Designing a minibinder against CcdA

The target is a bacterial protein annotated as cytochrome C biogenesis protein CcdA, and the binder is a helical miniprotein of 85 residues.

Target sequence: MSKIIVIFVTASSLDEARKIGQTLVEEGLVACCNIVQMVESIFKWQGKLNIEREVLMIFKTREEKFDTVEKRIKQLHSYEVPEIIAIPITQGSKSYLDWVVNQVTA

Starting binder: GFEVYFRALDRAMAQGDAREARQIFKALREDLRESRRAARAAGDEARDRELDEVIREMIEHVERYEKKFGPEAWENPDKARDNNQ

Predicted complex (target, then binder):
């Protein structure tokens, strides 16, 4: 029984996010990609505080696709270690969730 | 610039060296991220757009790598050379 997840991924630019999103949808790995065109990311790296403008991608797909999606994003992403995290969808409208399942290949 | 990475990738792929190609991709990604940070800190919008073109070219090379060596080569590059016989 397939559960549905939301995958969050940050990208360096809108162009990068669009390319990754289109590729994953076209390949049937995710049902859709929402793109939030600007987020600020605040983090420490090598002891220094960083504030970067990034783009947030929000994917919906089947839980069992996570490993394949992660591998595909790592291949396409300009970051060596991209942020890729997932949470389960515990509730959603049935017609929308059925649509999500139907868009993702087995 | 970034042309040196793409020439090195072309050479490594022509030689069937999946491990070297993988290492070059890693260095390219690190340079891309550092270059993006620098361009944005400087307000250099032309450079920032230029980096999007570099990323597009990197993705083309990723696709070529996968066609030549197979997608499993990312994790097992030495095995991929055997698979290309």

The site on the target is largely polar. It includes loop residues S12 and S13, helical D15 and K19, the strand from E52 to E54, and a helix bearing R72, K74, Q75 and L76 that runs into the loop from H77 to E80.

Every structure and binding outcome here is computed by a predictive model, not measured. Each step mutates the reference, the best design so far, which is initially the starting binder.

Q: What do K26->Y and I59->V do?

A: The model finds the variant far less likely to bind. In the reference, K26 on binder helix 2 rests against target E80, and I59 on helix 3 against target K19. Losing a positive charge near E80 or shortening the side chain at 59 could hurt, but the variant has no reliable placement to inspect.

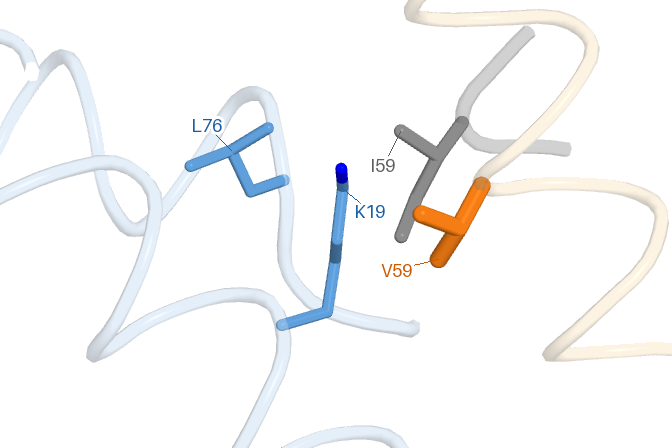
I59->V near target K19 and L76, with the old side chain gray, the new one orange and target residues blue. Here and below, any dashes link polar atoms that lie close in one sampled model; the text goes by what most predictions agree on, which may be fewer bonds.

Q: What about R33->S with R37->K, both on helix 2?

A: Binding is predicted to be less likely. Both arginines form salt bridges with target E52, and R33 also lies against target Y79. The new contacts are uncertain, but serine probably cannot reach E52, and lysine may not compensate.

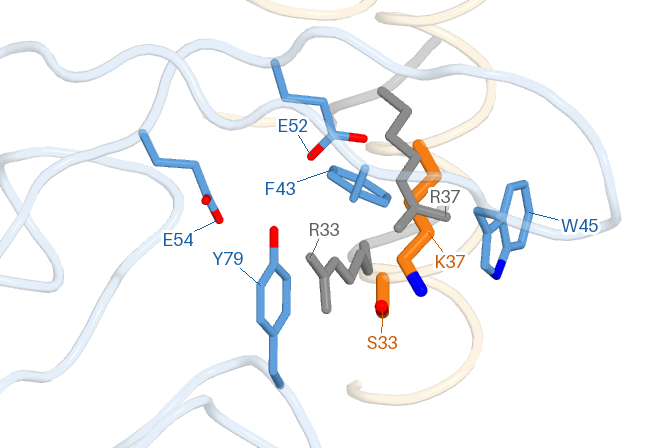
R33->S and R37->K near target E52, E54 and Y79.

Q: How does D52->Y fare with W74->L?

A: This pair is far less likely to bind, by the model, which cannot dock it with confidence. Binder D52 hydrogen-bonds to target S13, while W74 on helix 4 covers target Q75. Any relief from removing a negative charge beside target D15 seems to be outweighed.

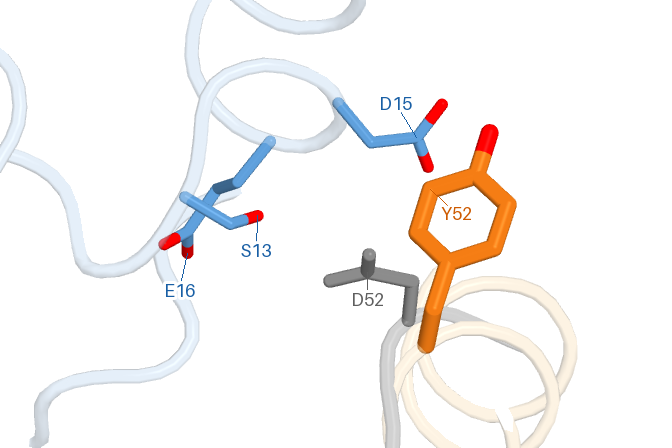
D52->Y, overlaid on the reference pose, near target S13, D15 and E16.

Q: What follows from R40->L and I59->Y?

A: The predicted chance of binding falls sharply, and no clear pose emerges. Binder R40 hydrogen-bonds to the backbone of target S12 and R53, which a leucine side chain cannot do. Tyrosine may also be too bulky beside target K19.

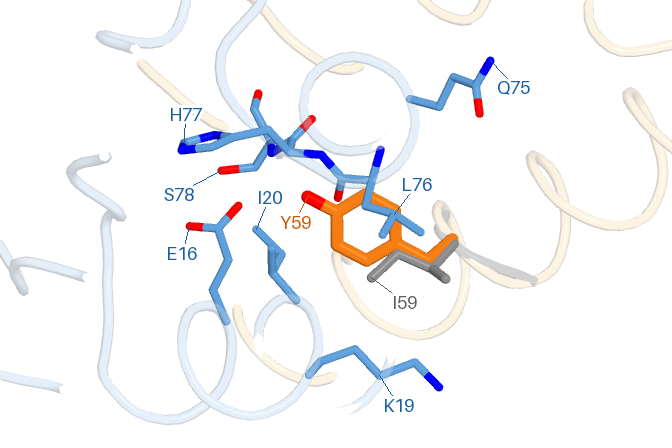
I59->Y, overlaid on the reference pose, near target E16, K19 and L76.

Q: And M58->L with I59->R?

A: The model rates binding about as likely as before, so the reference stays. Binder L58 sits against target S78, which methionine only grazes, and R59 keeps the contact with target K19. Elsewhere, binder R33 gains a salt bridge to target E54, perhaps offsetting the hydrogen bonds lost from binder R36 and D52 to target S12 and S13.

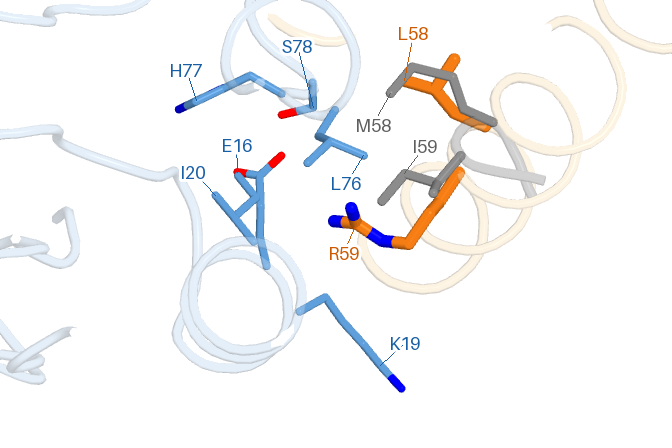
M58->L and I59->R near target K19, L76 and S78.

Q: What happens with R33->V and E66->Y?

A: Binding becomes much less likely in the model, with no dependable pose. Neither new side chain is charged, so the salt bridges from binder R33 to target E52 and from binder E66 to target R72 cannot survive. Their separate costs are unknown.

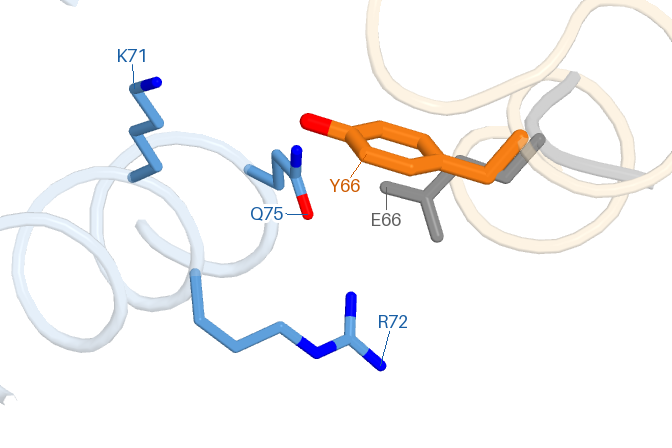
E66->Y, overlaid on the reference pose, near target K71, R72 and Q75.

Q: How do R40->A and W74->Y compare with the reference?

A: They leave the design far less likely to bind, by the model, and its placement unclear. Alanine cannot supply arginine's hydrogen bonds to the backbone of target S12 and R53, and tyrosine offers target Q75 a smaller ring. Either could matter.

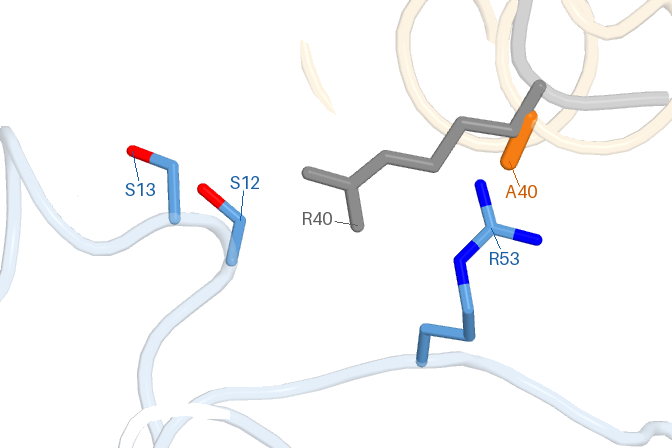
R40->A, overlaid on the reference pose, near target S12, S13 and R53.

Q: What comes of R29->Y and D52->H?

A: The prediction is a much lower likelihood of binding. Binder R29 hydrogen-bonds to the backbone of target Q75 and H77, where a helix ends and exposed carbonyls typically welcome a positive group. Tyrosine may suit that spot poorly, and histidine may disturb the bond to target S13, though neither is placed reliably.

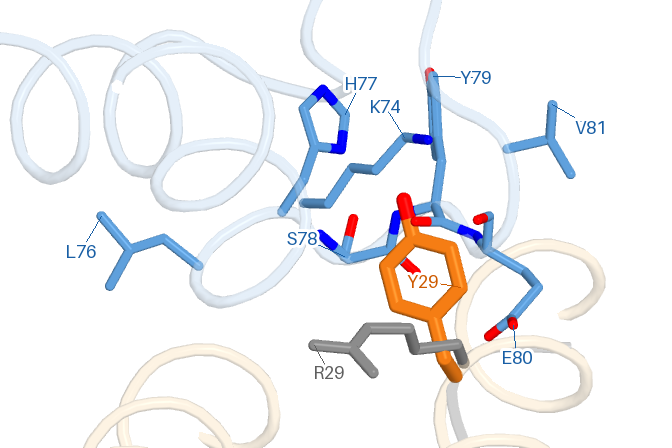
R29->Y, overlaid on the reference pose, near target H77, S78 and E80.

Q: What do R56->Y and W74->Y do together?

A: By the model, they make binding less likely. The new pose is uncertain, but tyrosine at binder position 56 cannot keep the salt bridge to target D15. The smaller ring beside target Q75 may contribute too.

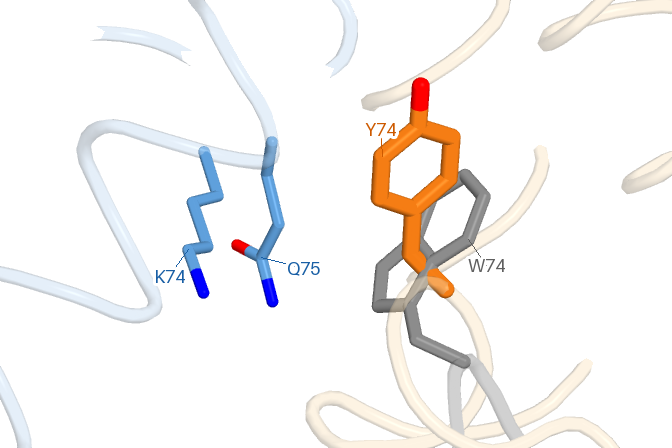
W74->Y, overlaid on the reference pose, near target K74 and Q75.

Q: What about I59->H with E60->P?

A: This design is more likely to bind, by the model, and becomes the reference. Binder H59 still touches target K19, and now also packs against target L76 and hydrogen-bonds to its backbone, a bond isoleucine's side chain cannot make. That plausibly explains the gain, which comes although binder E66 loses its salt bridge to target R72. Position 60 has no lasting target contact before or after, but proline could reshape helix 3 and share the credit.

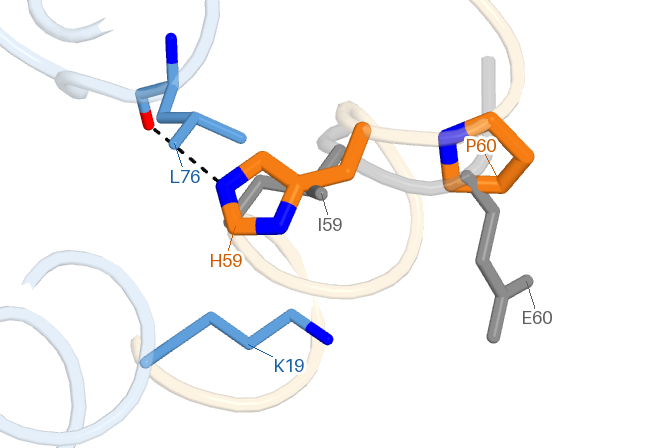
I59->H and E60->P with target K19 and L76.

Q: How does R36->H fare with H59->F?

A: The model judges binding far less likely and settles on no trustworthy pose. Phenylalanine keeps a ring at 59 but cannot hydrogen-bond to target L76. Histidine at 36 may also fall short of target S12, arginine's hydrogen-bond partner.

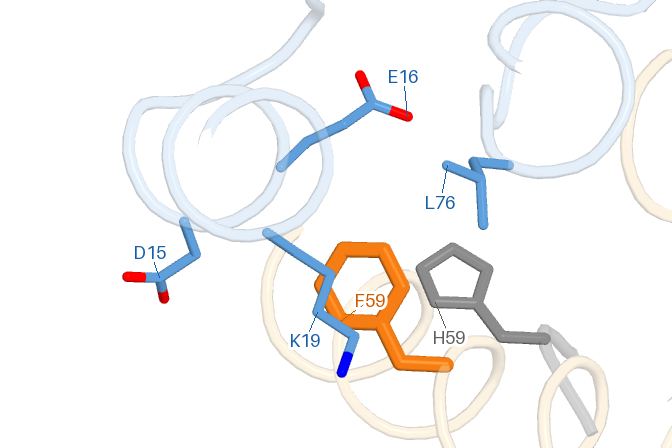
H59->F near target D15, E16, K19 and L76.

Q: And R37->M with H59->E?

A: Predicted binding is much less likely, with the new contacts unresolved. Methionine gives up the salt bridge to target E52. Glutamate might seem a match for target K19, but it normally cannot donate a hydrogen bond to the backbone of target L76.

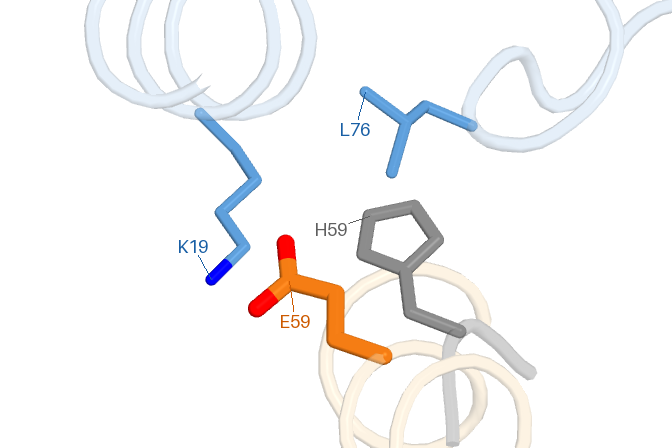
H59->E near target K19 and L76.

Q: What follows from R29->P and R36->M?

A: The variant is far less likely to bind, by the model, and lacks a convincing pose. These side chains cannot replace the arginines' hydrogen bonds to target S12 and the backbone of target K74, Q75 and H77. Proline may also distort binder helix 2.

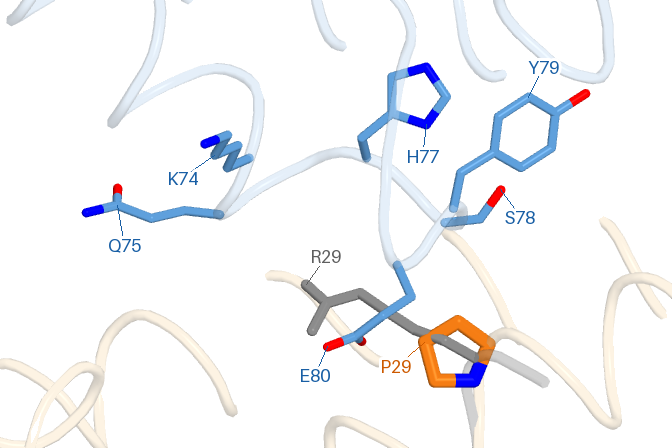
R29->P, overlaid on the reference pose, near target K74, Q75 and H77.

Q: What happens with R40->W and I55->N?

A: The modelled likelihood of binding drops steeply, leaving the pose in doubt. Tryptophan probably cannot reproduce arginine's hold on the backbone of target S12 and R53, while asparagine puts a polar group where binder I55 rests on target S78.

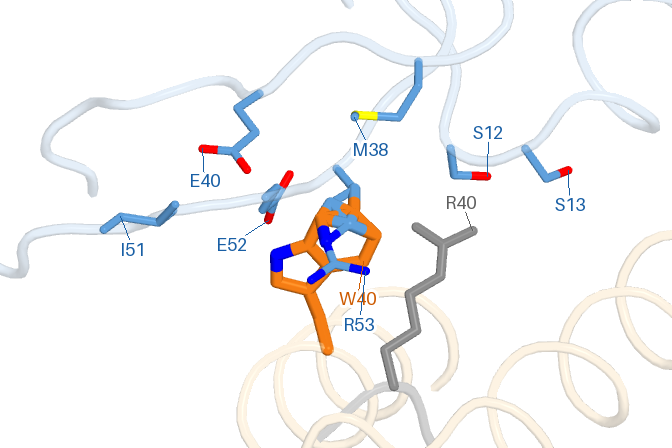
R40->W near target S12, S13 and R53.

Q: What comes of E66->I and K67->R?

A: The model finds this design far more likely to bind, and both mutations join the reference. Binder I66 packs against target Q75 without glutamate's hydrogen bond, and position 67 makes no steady contact either way. New salt bridges appear elsewhere, from binder R22 and R29 to target E80 and from binder E63 to target R72. The binder may be settling better overall, though neither mutation is isolated.

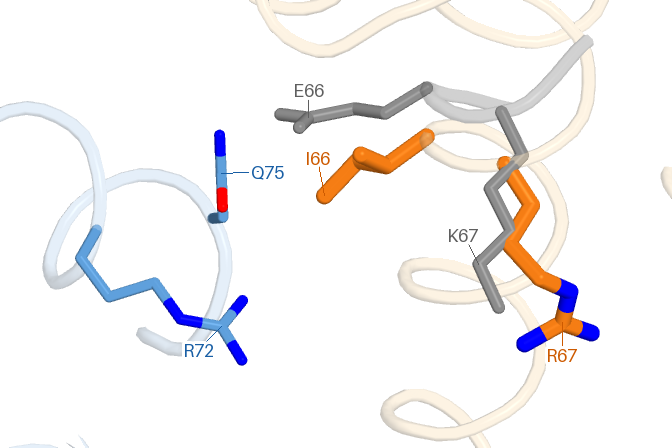
E66->I and K67->R with target R72 and Q75.

Q: How do R29->H and W74->F fare?

A: Binding is about equally likely, by the model, so neither is kept. Binder H29 gives up arginine's backbone bonds and salt bridge, but lies along target S78, Y79 and E80 and hydrogen-bonds to E80. Binder F74 loses tryptophan's bond to the backbone of target K74 yet packs against target K74 and Q75, while binder E75 gains a salt bridge to that lysine. The trades appear to balance.

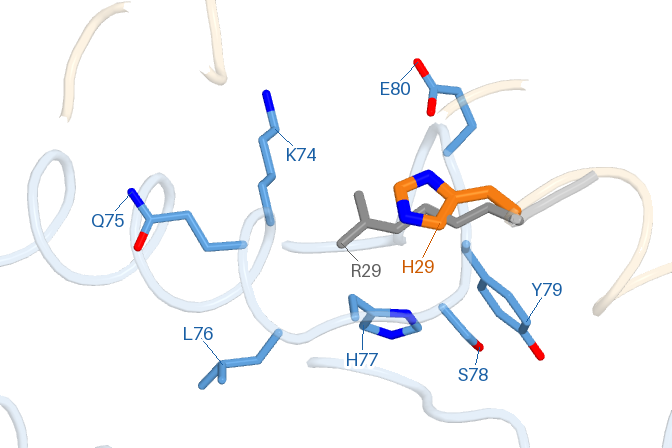
R29->H near target S78, Y79 and E80.

Q: What do H59->I and I66->E, which restore the starting residues, do?

A: They make binding far less likely in the model. Binder I59 still touches target K19 and L76 but loses the backbone bond, E66 regains its hydrogen bond to target Q75, and binder R22 loses its salt bridge to target E80. Since binder P60 and R67 remain, H59, I66 or both appear important to the earlier gains.

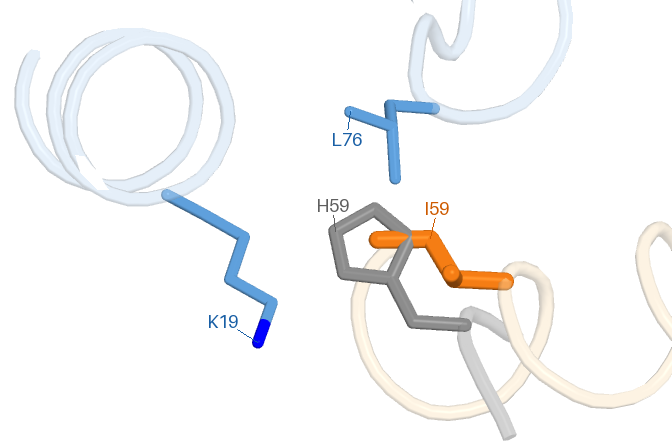
H59->I near target K19 and L76.

The best design carries I59->H, E60->P, E66->I and K67->R. By the model, it is far more likely to bind than the start, and its interface is confidently predicted.

Final binder: GFEVYFRALDRAMAQGDAREARQIFKALREDLRESRRAARAAGDEARDRELDEVIREMHPHVERYIRKFGPEAWENPDKARDNNQ

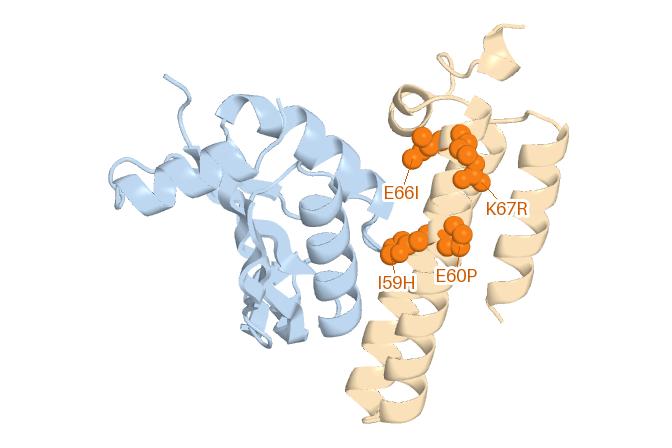
The final complex, with the target pale blue, the binder pale orange and side chains that differ from the start as orange spheres.

The predictions favor an arginine-rich binder helix 2: R22 and R29 for target E80, R33 and R37 for target E52, and R29, R36 and R40 as hydrogen-bond donors to the target's backbone and S12. On helix 3, they favor D52 for target S13, R56 for target D15, E63 for target R72, and hydrophobic I55 against target S78. Position 59 does best with histidine, which both packs and bonds to the backbone of target L76, while target Q75 suits a nonpolar surround of binder V62, I66 and W74.

The predictions generally disfavor replacing the interface arginines with small, hydrophobic or aromatic residues, although histidine at 29 is tolerated alongside F74. Variants with valine, phenylalanine, tyrosine or glutamate at 59 also fare poorly. Because every mutation comes with a partner, each single-position preference remains an inference.